The target is a glutathione transferase, or possibly one domain of it, from a bdelloid rotifer. The site combines helical surface with neighbouring loops and mixes hydrophobic side chains with charged ones. The binder is a nanobody, and both chains are numbered sequentially rather than by an antibody scheme.

Target: MSTYKLYYFNGRGRAEISRLIFAAAGQKFHDIRYEESEWPTHKTEMPLGQIPVLEINGFKLPQSISIARYLAKEFHLAGKNNLEQAKVDAVADTLTDLINKFAPILWEEEDENKKKEGINKFMTEELPKHLKNLETLGHSYSDGGHFFVGNNLTWVDLYVYDMAQNLLEIDGNLFNQYPWLKANRKEVEKQPRIAAYLKSRPITPY

Starting nanobody: QVQLQESGGGLVQPGGSLRLSCAASGTISLINRMGWYRQAPGKERELVASIANNMPPEYAESVEGRFTISRDNVKNTLYLQMNSLKPEDTAMYYCRDNFGKSWGQGTQVTVSS

In silico complex, binder last:
């Protein structure tokens, strides 16, 4: 019987994908949330001086996407076979490319004017390519429904769902031009354990 | 950084209402998630209501149905309408965006008979 502790700040950020995977699996875990003022005293306890970290029976696994893949495999949310897992990874990597362009602007830029400029440029010049790529993979890997791979929920449906929230807060009409992604979002929201989690999760600043 | 100042607190009887205001010194960014926080004596500060552009407001369970967060982009102001106030709502209330690093003075809400 495994004991899971997830360490992060009191926010969604890079930990929420793991929380969504736990929710989808119906798996209880210890959701440890540091305030920013607490973090300096805990930084040296973490393998890379960074969070999120997942502790599995005392072993501390760093890196948000490695954590997500581990949990997804453990809970059968990573694809049925090697090819399906490769398709799942392709969607995840495509989304990670988007996040790598987005995070410095939205999560790391402190100058409000530079942030506004960066966001406007990203939304108009960079984002459309990434969303088109995600729709291409959804159309190609799905079995005619609206999960990205096959006909079952995998962790990348949750990953896209969570990260898209940040974009939809900027432009609530964003997915009007991306009907497959819009349908995928609705499909995730229909999952009973996800719907329950979304209703019950703590409100957070990010 | 936009500077935020809280107002509208006061003494009120149980069951009463108050409306808190959070005035910004500049334009509140549409991309910033804004929140109302509270801190009761001897307790940790907690987020009680949060609003992001184009999304439904989110509330802590303890205040859902009683509190309403809203923003007025013309007046550059965030509001917290507090109805059906209870003694356990007594706290110092603060507003802050998701990138804020410090707390203002806040506005005191006291609910007592």
């Amino acid at each position: 019987m495994s004991t899971y502790k997830l360490y992060y700040f009191n926010g969604r950020g890079r930990a929420e994908i793991s929380r969504l995977i736990f929710a989808a699996a119906g798996q209880k875990f210890h959701d440890i949330r540091y305030e920013e003022s607490e973090w300096p005293t805990h930084k040296t306890e973490m393998p890379l001086g960074q969070i999120p970290v997942l502790e599995i029976n005392g072993f501390k696994l760093p890196q948000s996407i490695s954590i997500a893949r581990y949990l997804a495999k453990e809970f059968h949310l990573a694809g049925k076979n090697n090819l399906e897992q490769a398709k799942v990874d392709a969607v995840a990597d495509t989304l990670t490319d988007l996040i790598n362009k987005f995070a410095p602007i939205l999560w790391e830029e402190e100058d409000e004017n530079k942030k506004k400029e960066g966001i406007n440029k990203f939304m108009t010049e960079e984002l459309p390519k990434h969303l088109k790529n995600l729709e291409t993979l959804g159309h190609s890997y799905s079995d005619g429904g609206h999960f990205f791979v096959g006909n079952n929920l995998t962790w990348v449906d949750l990953y896209v769902y969570d990260m898209a929230q940040n974009l939809l807060e900027i432009d609530g009409n964003l997915f009007n031009q991306y009907p497959w992604l819009k349908a995928n979002r609705k499909e995730v929201e229909k999952q009973p354990r996800i719907a329950a989690y979304l209703k019950s999760r703590p409100i957070t600043p990010y | 950084q936009v500077q935020l100042q809280e107002s509208g607190g006061g003494l009120v009887q149980p069951g009463g209402s108050l409306r808190l205001s959070c005035a910004a010194s500049g334009t509140i960014s549409l991309i910033n998630r804004m929140g109302w926080y509270r801190q009761a004596p001897g307790k940790e500060r907690e987020l009680v209501a949060s609003i992001a552009n184009n999304m439904p407001p989110e509330y802590a369970e303890s205040v859902e149905g009683r509190f309403t967060i809203s923003r007025d982009n013309v007046k550059n102001t965030l509001y917290l309408q507090m109805n059906s106030l209870k003694p356990e709502d007594t706290a110092m209330y603060y507003c802050r965006d998701n990138f804020g690093k410090s707390w203002g003075q806040g506005t005191q809400v006291t609910v007592s008979s």

Nothing here is measured: the structures are predicted, and every effect on binding is a computational judgement of the modelled interface. Changes always refer to the nanobody.

What does N53Y+F99W do to the starting design? Result: the mutant ranks far lower, with no reliable pose. In CDR3, F99 had rested on target L106 and K115, while N53 in CDR2 only grazed target L168 and E169. Both replacements add bulk, so either could crowd the interface.

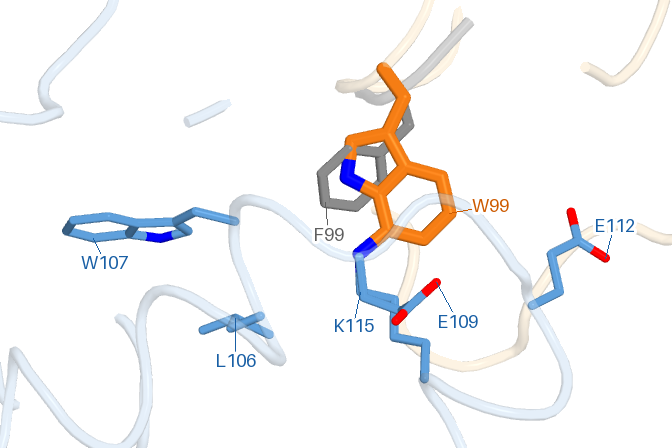
F99W near target L106, W107 and K115, with the old side chain gray, the new one orange and target residues blue. These views use one predicted model apiece and draw its polar contacts as dashes; the text follows the consensus of the predictions, so the two can differ.

How does T27Q+M55R fare? Result: it ranks far lower and finds no dependable placement. T27 in CDR1 had no lasting contact, but M55 in CDR2 lay against target L168 and E169. Arginine might seem suited to a glutamate, yet its charge may be unwelcome beside the leucine.

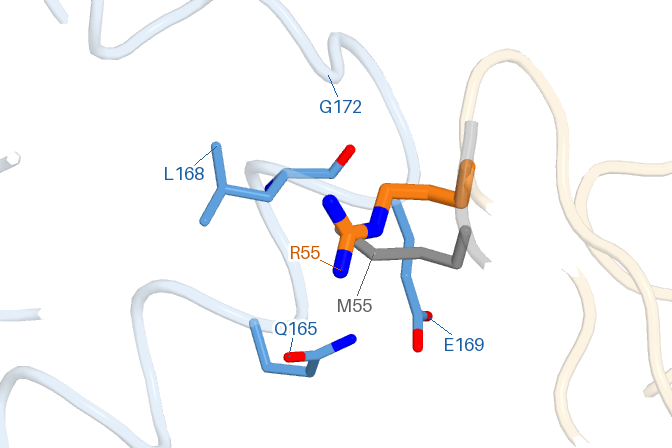
M55R near target L168 and E169.

What about R33Q+M55F+N98A? Result: a far lower ranking, without a trustworthy pose. R33 in CDR1 had formed a salt bridge with target E169, which neutral glutamine cannot do. The ring at 55 and the trimming of N98, a CDR3 residue that brushed target P205, could also contribute.

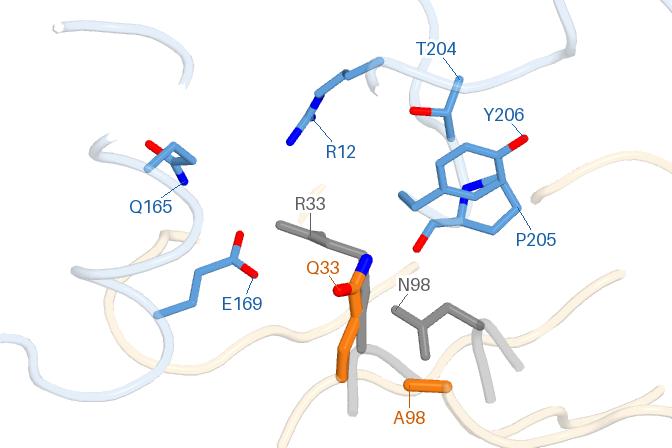
R33Q+N98A, laid onto the earlier pose, near target R12, E169 and P205.

Where does I28L+R33K+F99Y land? Result: it ranks higher and becomes the best design so far. Like arginine, K33 lies near the like-charged target R12 and bridges to E169, and it adds a hydrogen bond to the P205 backbone. Y99 keeps target L106 and trades K115 for W107 and Y206, plausible neighbours for an aromatic ring. Position 28 in CDR1 still makes no steady contact. Elsewhere, nanobody N32, Y37 and E44 reach target I170, P205 and E35, respectively. The credit cannot be divided among the changes.

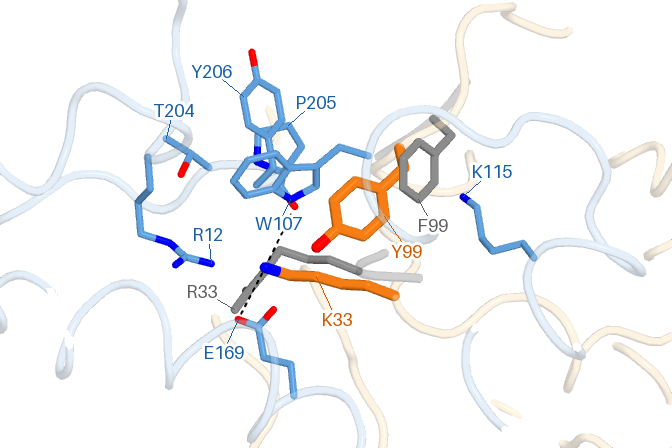
R33K+F99Y near target W107, E169, P205 and Y206.

What happens when A52G+R96S is added? Result: the mutant ranks far lower, and its placement is uncertain. A52 in CDR2 had pressed against target E169; glycine removes that methyl group and loosens the backbone. R96 in CDR3 had no steady contact, so any role it plays may be indirect.

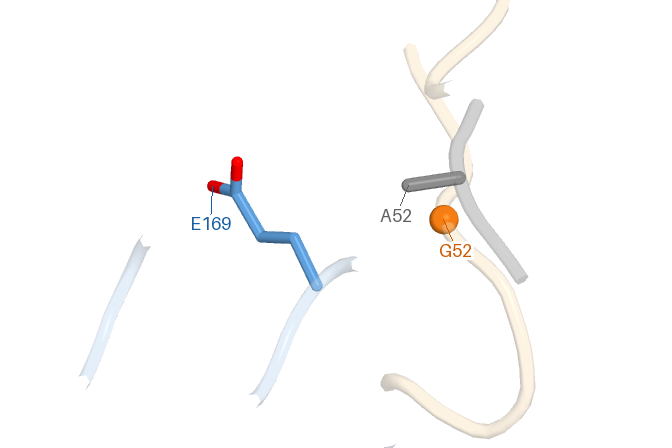
A52G beside target E169.

How does N32I+N54S compare? Result: this pair ranks higher and is carried forward. In CDR1, N32 touched target I170, whereas I32 meets both I170 and I119, a sensible hydrophobic match. In CDR2, N54 only skimmed target G172; the shorter S54 hydrogen-bonds to its backbone and rests against D171. Either improvement, or both, could explain the gain.

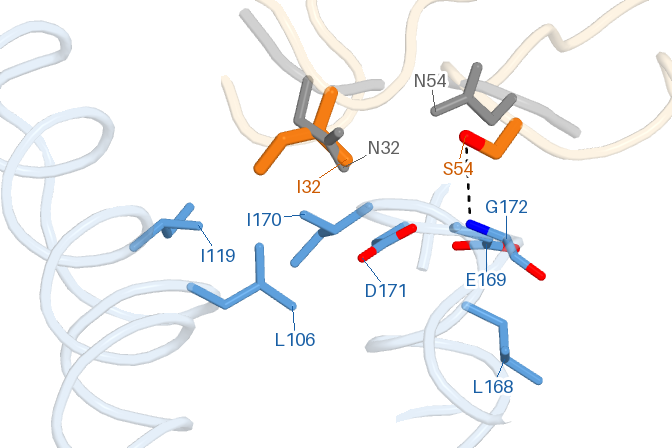
N32I+N54S near target I119, I170, D171 and G172.

What comes of N98A+Y99V? Result: it ranks lower than the best design so far. A98 nearly loses target P205, and V99 touches K115 instead of L106, W107 and Y206. The pose shifts, and nanobody K33 moves its hydrogen bond from target P205 to T204. The smaller side chains probably cover this surface less well.

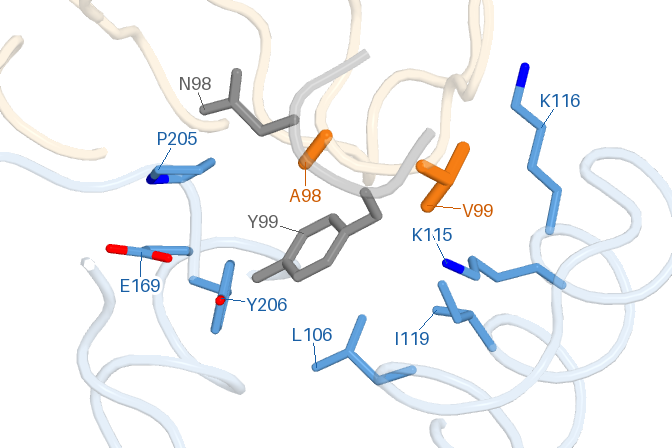
N98A+Y99V near target L106, K115, P205 and Y206.

And A52G+R96Y+K101G? Result: the ranking is far lower, with no credible pose. R96 and K101, both in CDR3, had only brushed target E36 and E110, respectively. Losing their positive charges near acidic residues might matter, as might losing A52's contact with target E169.

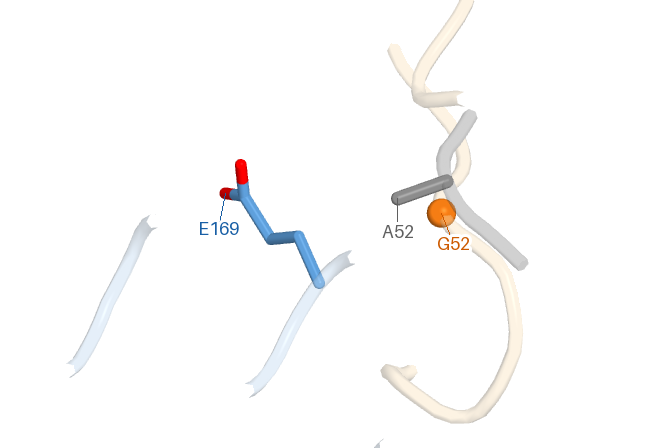
A52G next to target E169.

What is the effect of A52V+S54R? Result: this mutant ranks far lower and cannot be placed with confidence. Two small side chains grow, one against target E169 and the other against D171 and G172. CDR2 may approach too closely to accommodate them.

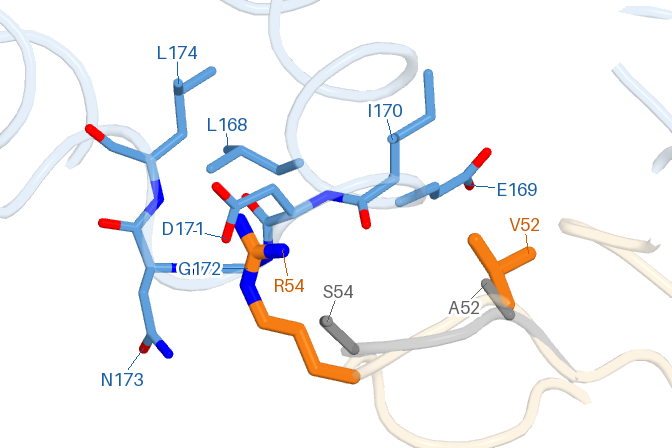
A52V+S54R, laid onto the earlier pose, near target E169, D171 and G172.

How does I32H+S54R turn out? Result: it ranks far lower, in a shifted pose. The more polar H32 keeps target I170 but loses I119. R54 gives up serine's hydrogen bond and only grazes target D171, G172 and N173, forming no salt bridge despite the nearby aspartate.

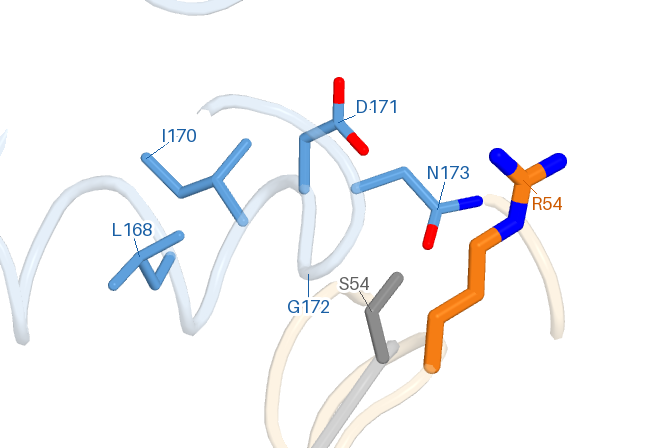
S54R near target D171, G172 and N173.

What does L30A+I32F+N98Q bring? Result: it ranks about level, and the best design so far stays. F32 preserves the contacts with target I119 and I170, suggesting room for another hydrophobic shape. A30 in CDR1 and Q98 mostly withdraw from target K116 and P205, respectively. A new salt bridge from nanobody D97 to target K116 may offset those losses.

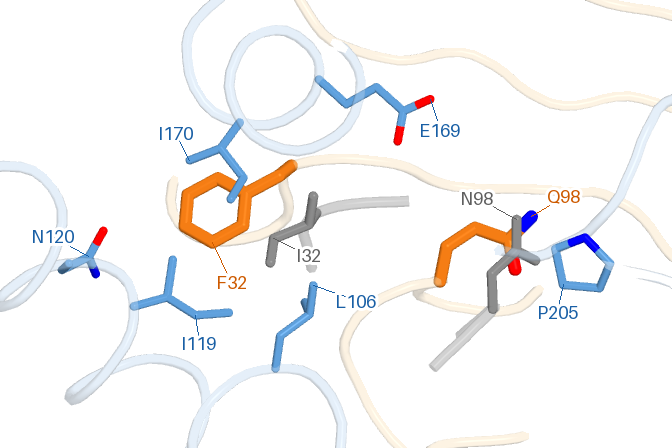
I32F+N98Q near target I119, I170 and P205.

Where does A52H+M55Y+N98A rank? Result: far lower, with no settled pose. Rings replace both CDR2 side chains that lay on target E169, and position 98 loses bulk beside P205. Crowding is a plausible cause, though no single change is isolated.

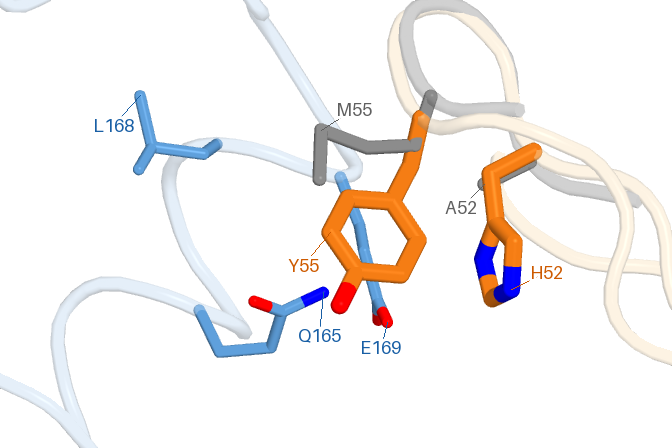
A52H+M55Y, laid onto the earlier pose, near target L168 and E169.

What follows from K33Q+K101H? Result: the mutant ranks far lower and lacks a reliable placement. K101 had only slight contact with target E110, whereas K33 supplied the salt bridge to E169. Both mutants with Q33 lose their pose, which suggests that this charge matters more than relief from repulsion by target R12.

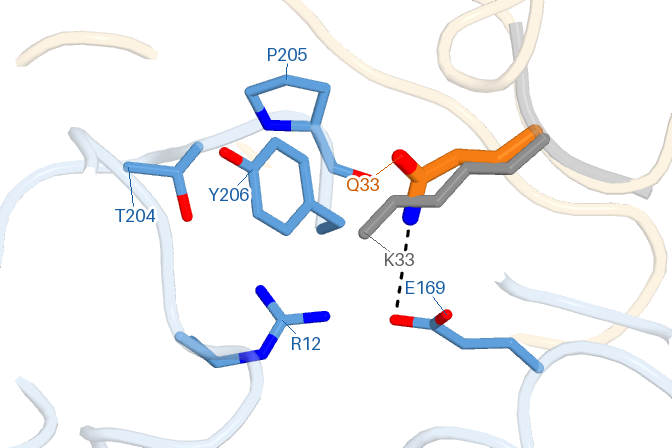
K33Q near target R12, E169 and P205.

How about S54G+Y59P? Result: the ranking is essentially unchanged, and neither change is kept. G54 loses the hydrogen bond to target G172 and the contact with D171. Position 59 in CDR2 skims target I203 before and after, while nanobody A60 gains contact with it. Smallness at 54 may therefore count for more than the hydroxyl.

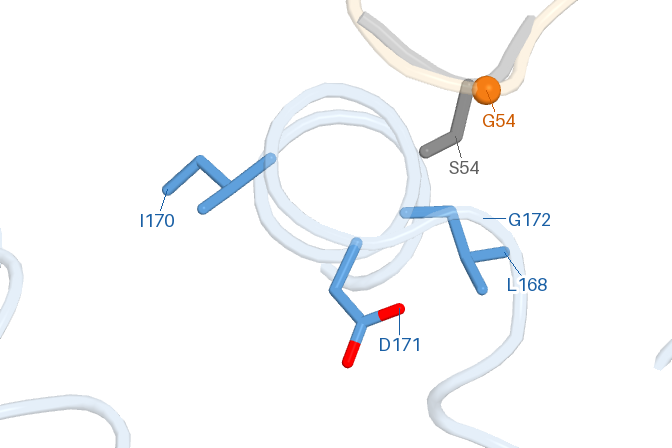
S54G near target D171 and G172.

What does Y99R+G100F do in CDR3? Result: it ranks far lower. Y99 had lain against target L106, W107 and Y206, but neither R99 nor F100 holds any steady contact, and nanobody K33 and Y37 lose interactions with target P205. A charged side chain seems a poor substitute on this largely hydrophobic patch, although replacing glycine could also distort the loop.

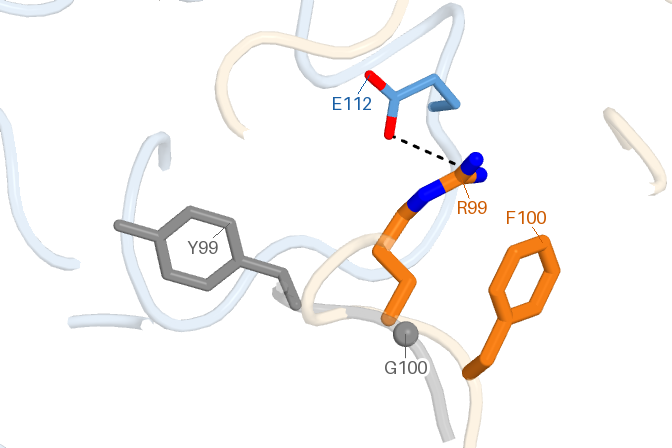
Y99R+G100F near target E112, with the old binder laid onto the new pose.

How does R96E+Y99M fare? Result: a far lower ranking. Like valine, methionine at 99 touches target K115 instead of tyrosine's partners, hinting that hydrophobicity alone is insufficient. E96 reverses a charge near target E36 and makes no steady contact. Nanobody K33 and Y37 also lose hold of target P205.

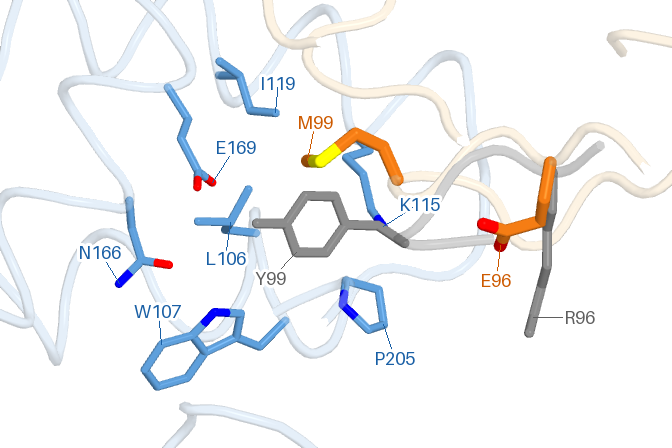
R96E+Y99M near target L106, W107 and K115.

What happens with M55L+P57G in CDR2? Result: it ranks higher and becomes the best design so far. L55 meets target L168 and E169 just as methionine did, position 57 has no steady contact either way, and nanobody K33 actually loses its contacts with target P205. The contacts do not explain the gain; a snugger leucine or a freer backbone is only a guess.

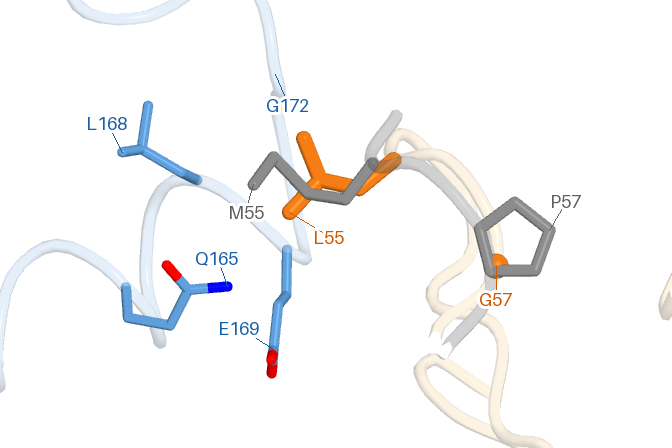
M55L+P57G near target L168 and E169.

What about A52R+E58V? Result: this mutant ranks far lower, with no convincing pose. E58 in CDR2 had rested on target I203, near the like-charged E169. Valine removes that repulsion and arginine offers E169 an opposite charge, but arginine may simply not fit where alanine sat.

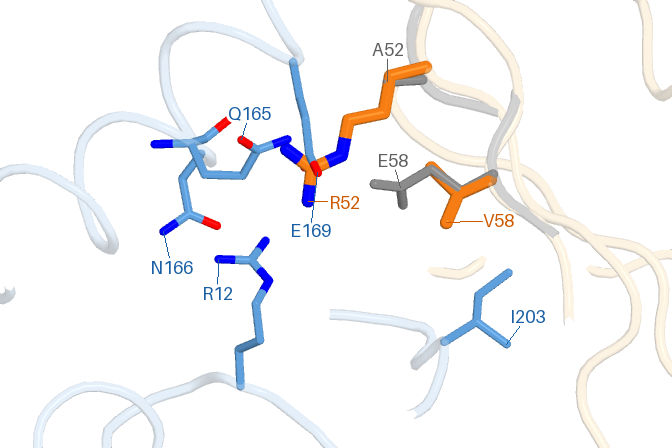
A52R+E58V, laid onto the earlier pose, near target E169 and I203.

The best design overall carries I28L+N32I+R33K+N54S+M55L+P57G+F99Y. It ranks far higher than the start, and its predicted interface is moderately confident.

Final nanobody: QVQLQESGGGLVQPGGSLRLSCAASGTLSLIIKMGWYRQAPGKERELVASIANSLPGEYAESVEGRFTISRDNVKNTLYLQMNSLKPEDTAMYYCRDNYGKSWGQGTQVTVSS

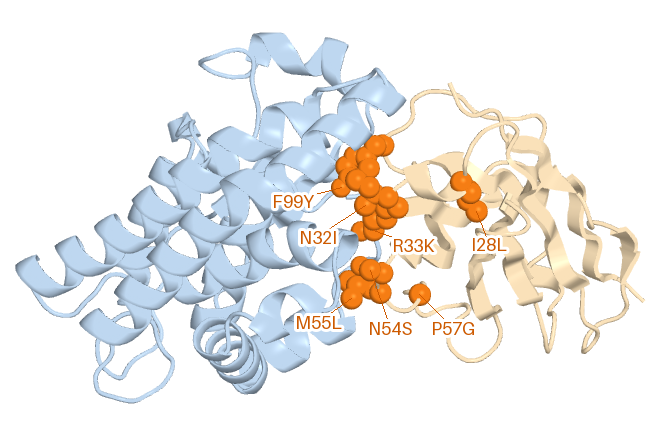
The final complex, with the target pale blue, the nanobody pale orange and side chains that differ from the start as orange spheres.

So what does this target want from a binder? Around target E169, the predictions favor a positive residue at nanobody position 33, alanine at 52 and a nonaromatic hydrophobic side chain, such as leucine, at 55. They favor a hydrophobic residue at 32 for target I119 and I170, and a small one at 54, where serine in the final design hydrogen-bonds to the backbone of target L168, I170 and G172. At 99 they favor tyrosine, against target L106 and Y206. Nanobody Y37, L47, S50, E58 and N98 cover the target loop from I203 to P205, and K101 bridges to target E110.

The predictions argue against neutralising 33, replacing A52 or R96, putting arginine at 54, putting arginine or a ring at 55, and using tryptophan or a nonaromatic residue at 99. Because every mutant combines changes, these preferences are inferred from patterns, and none is established for a single position.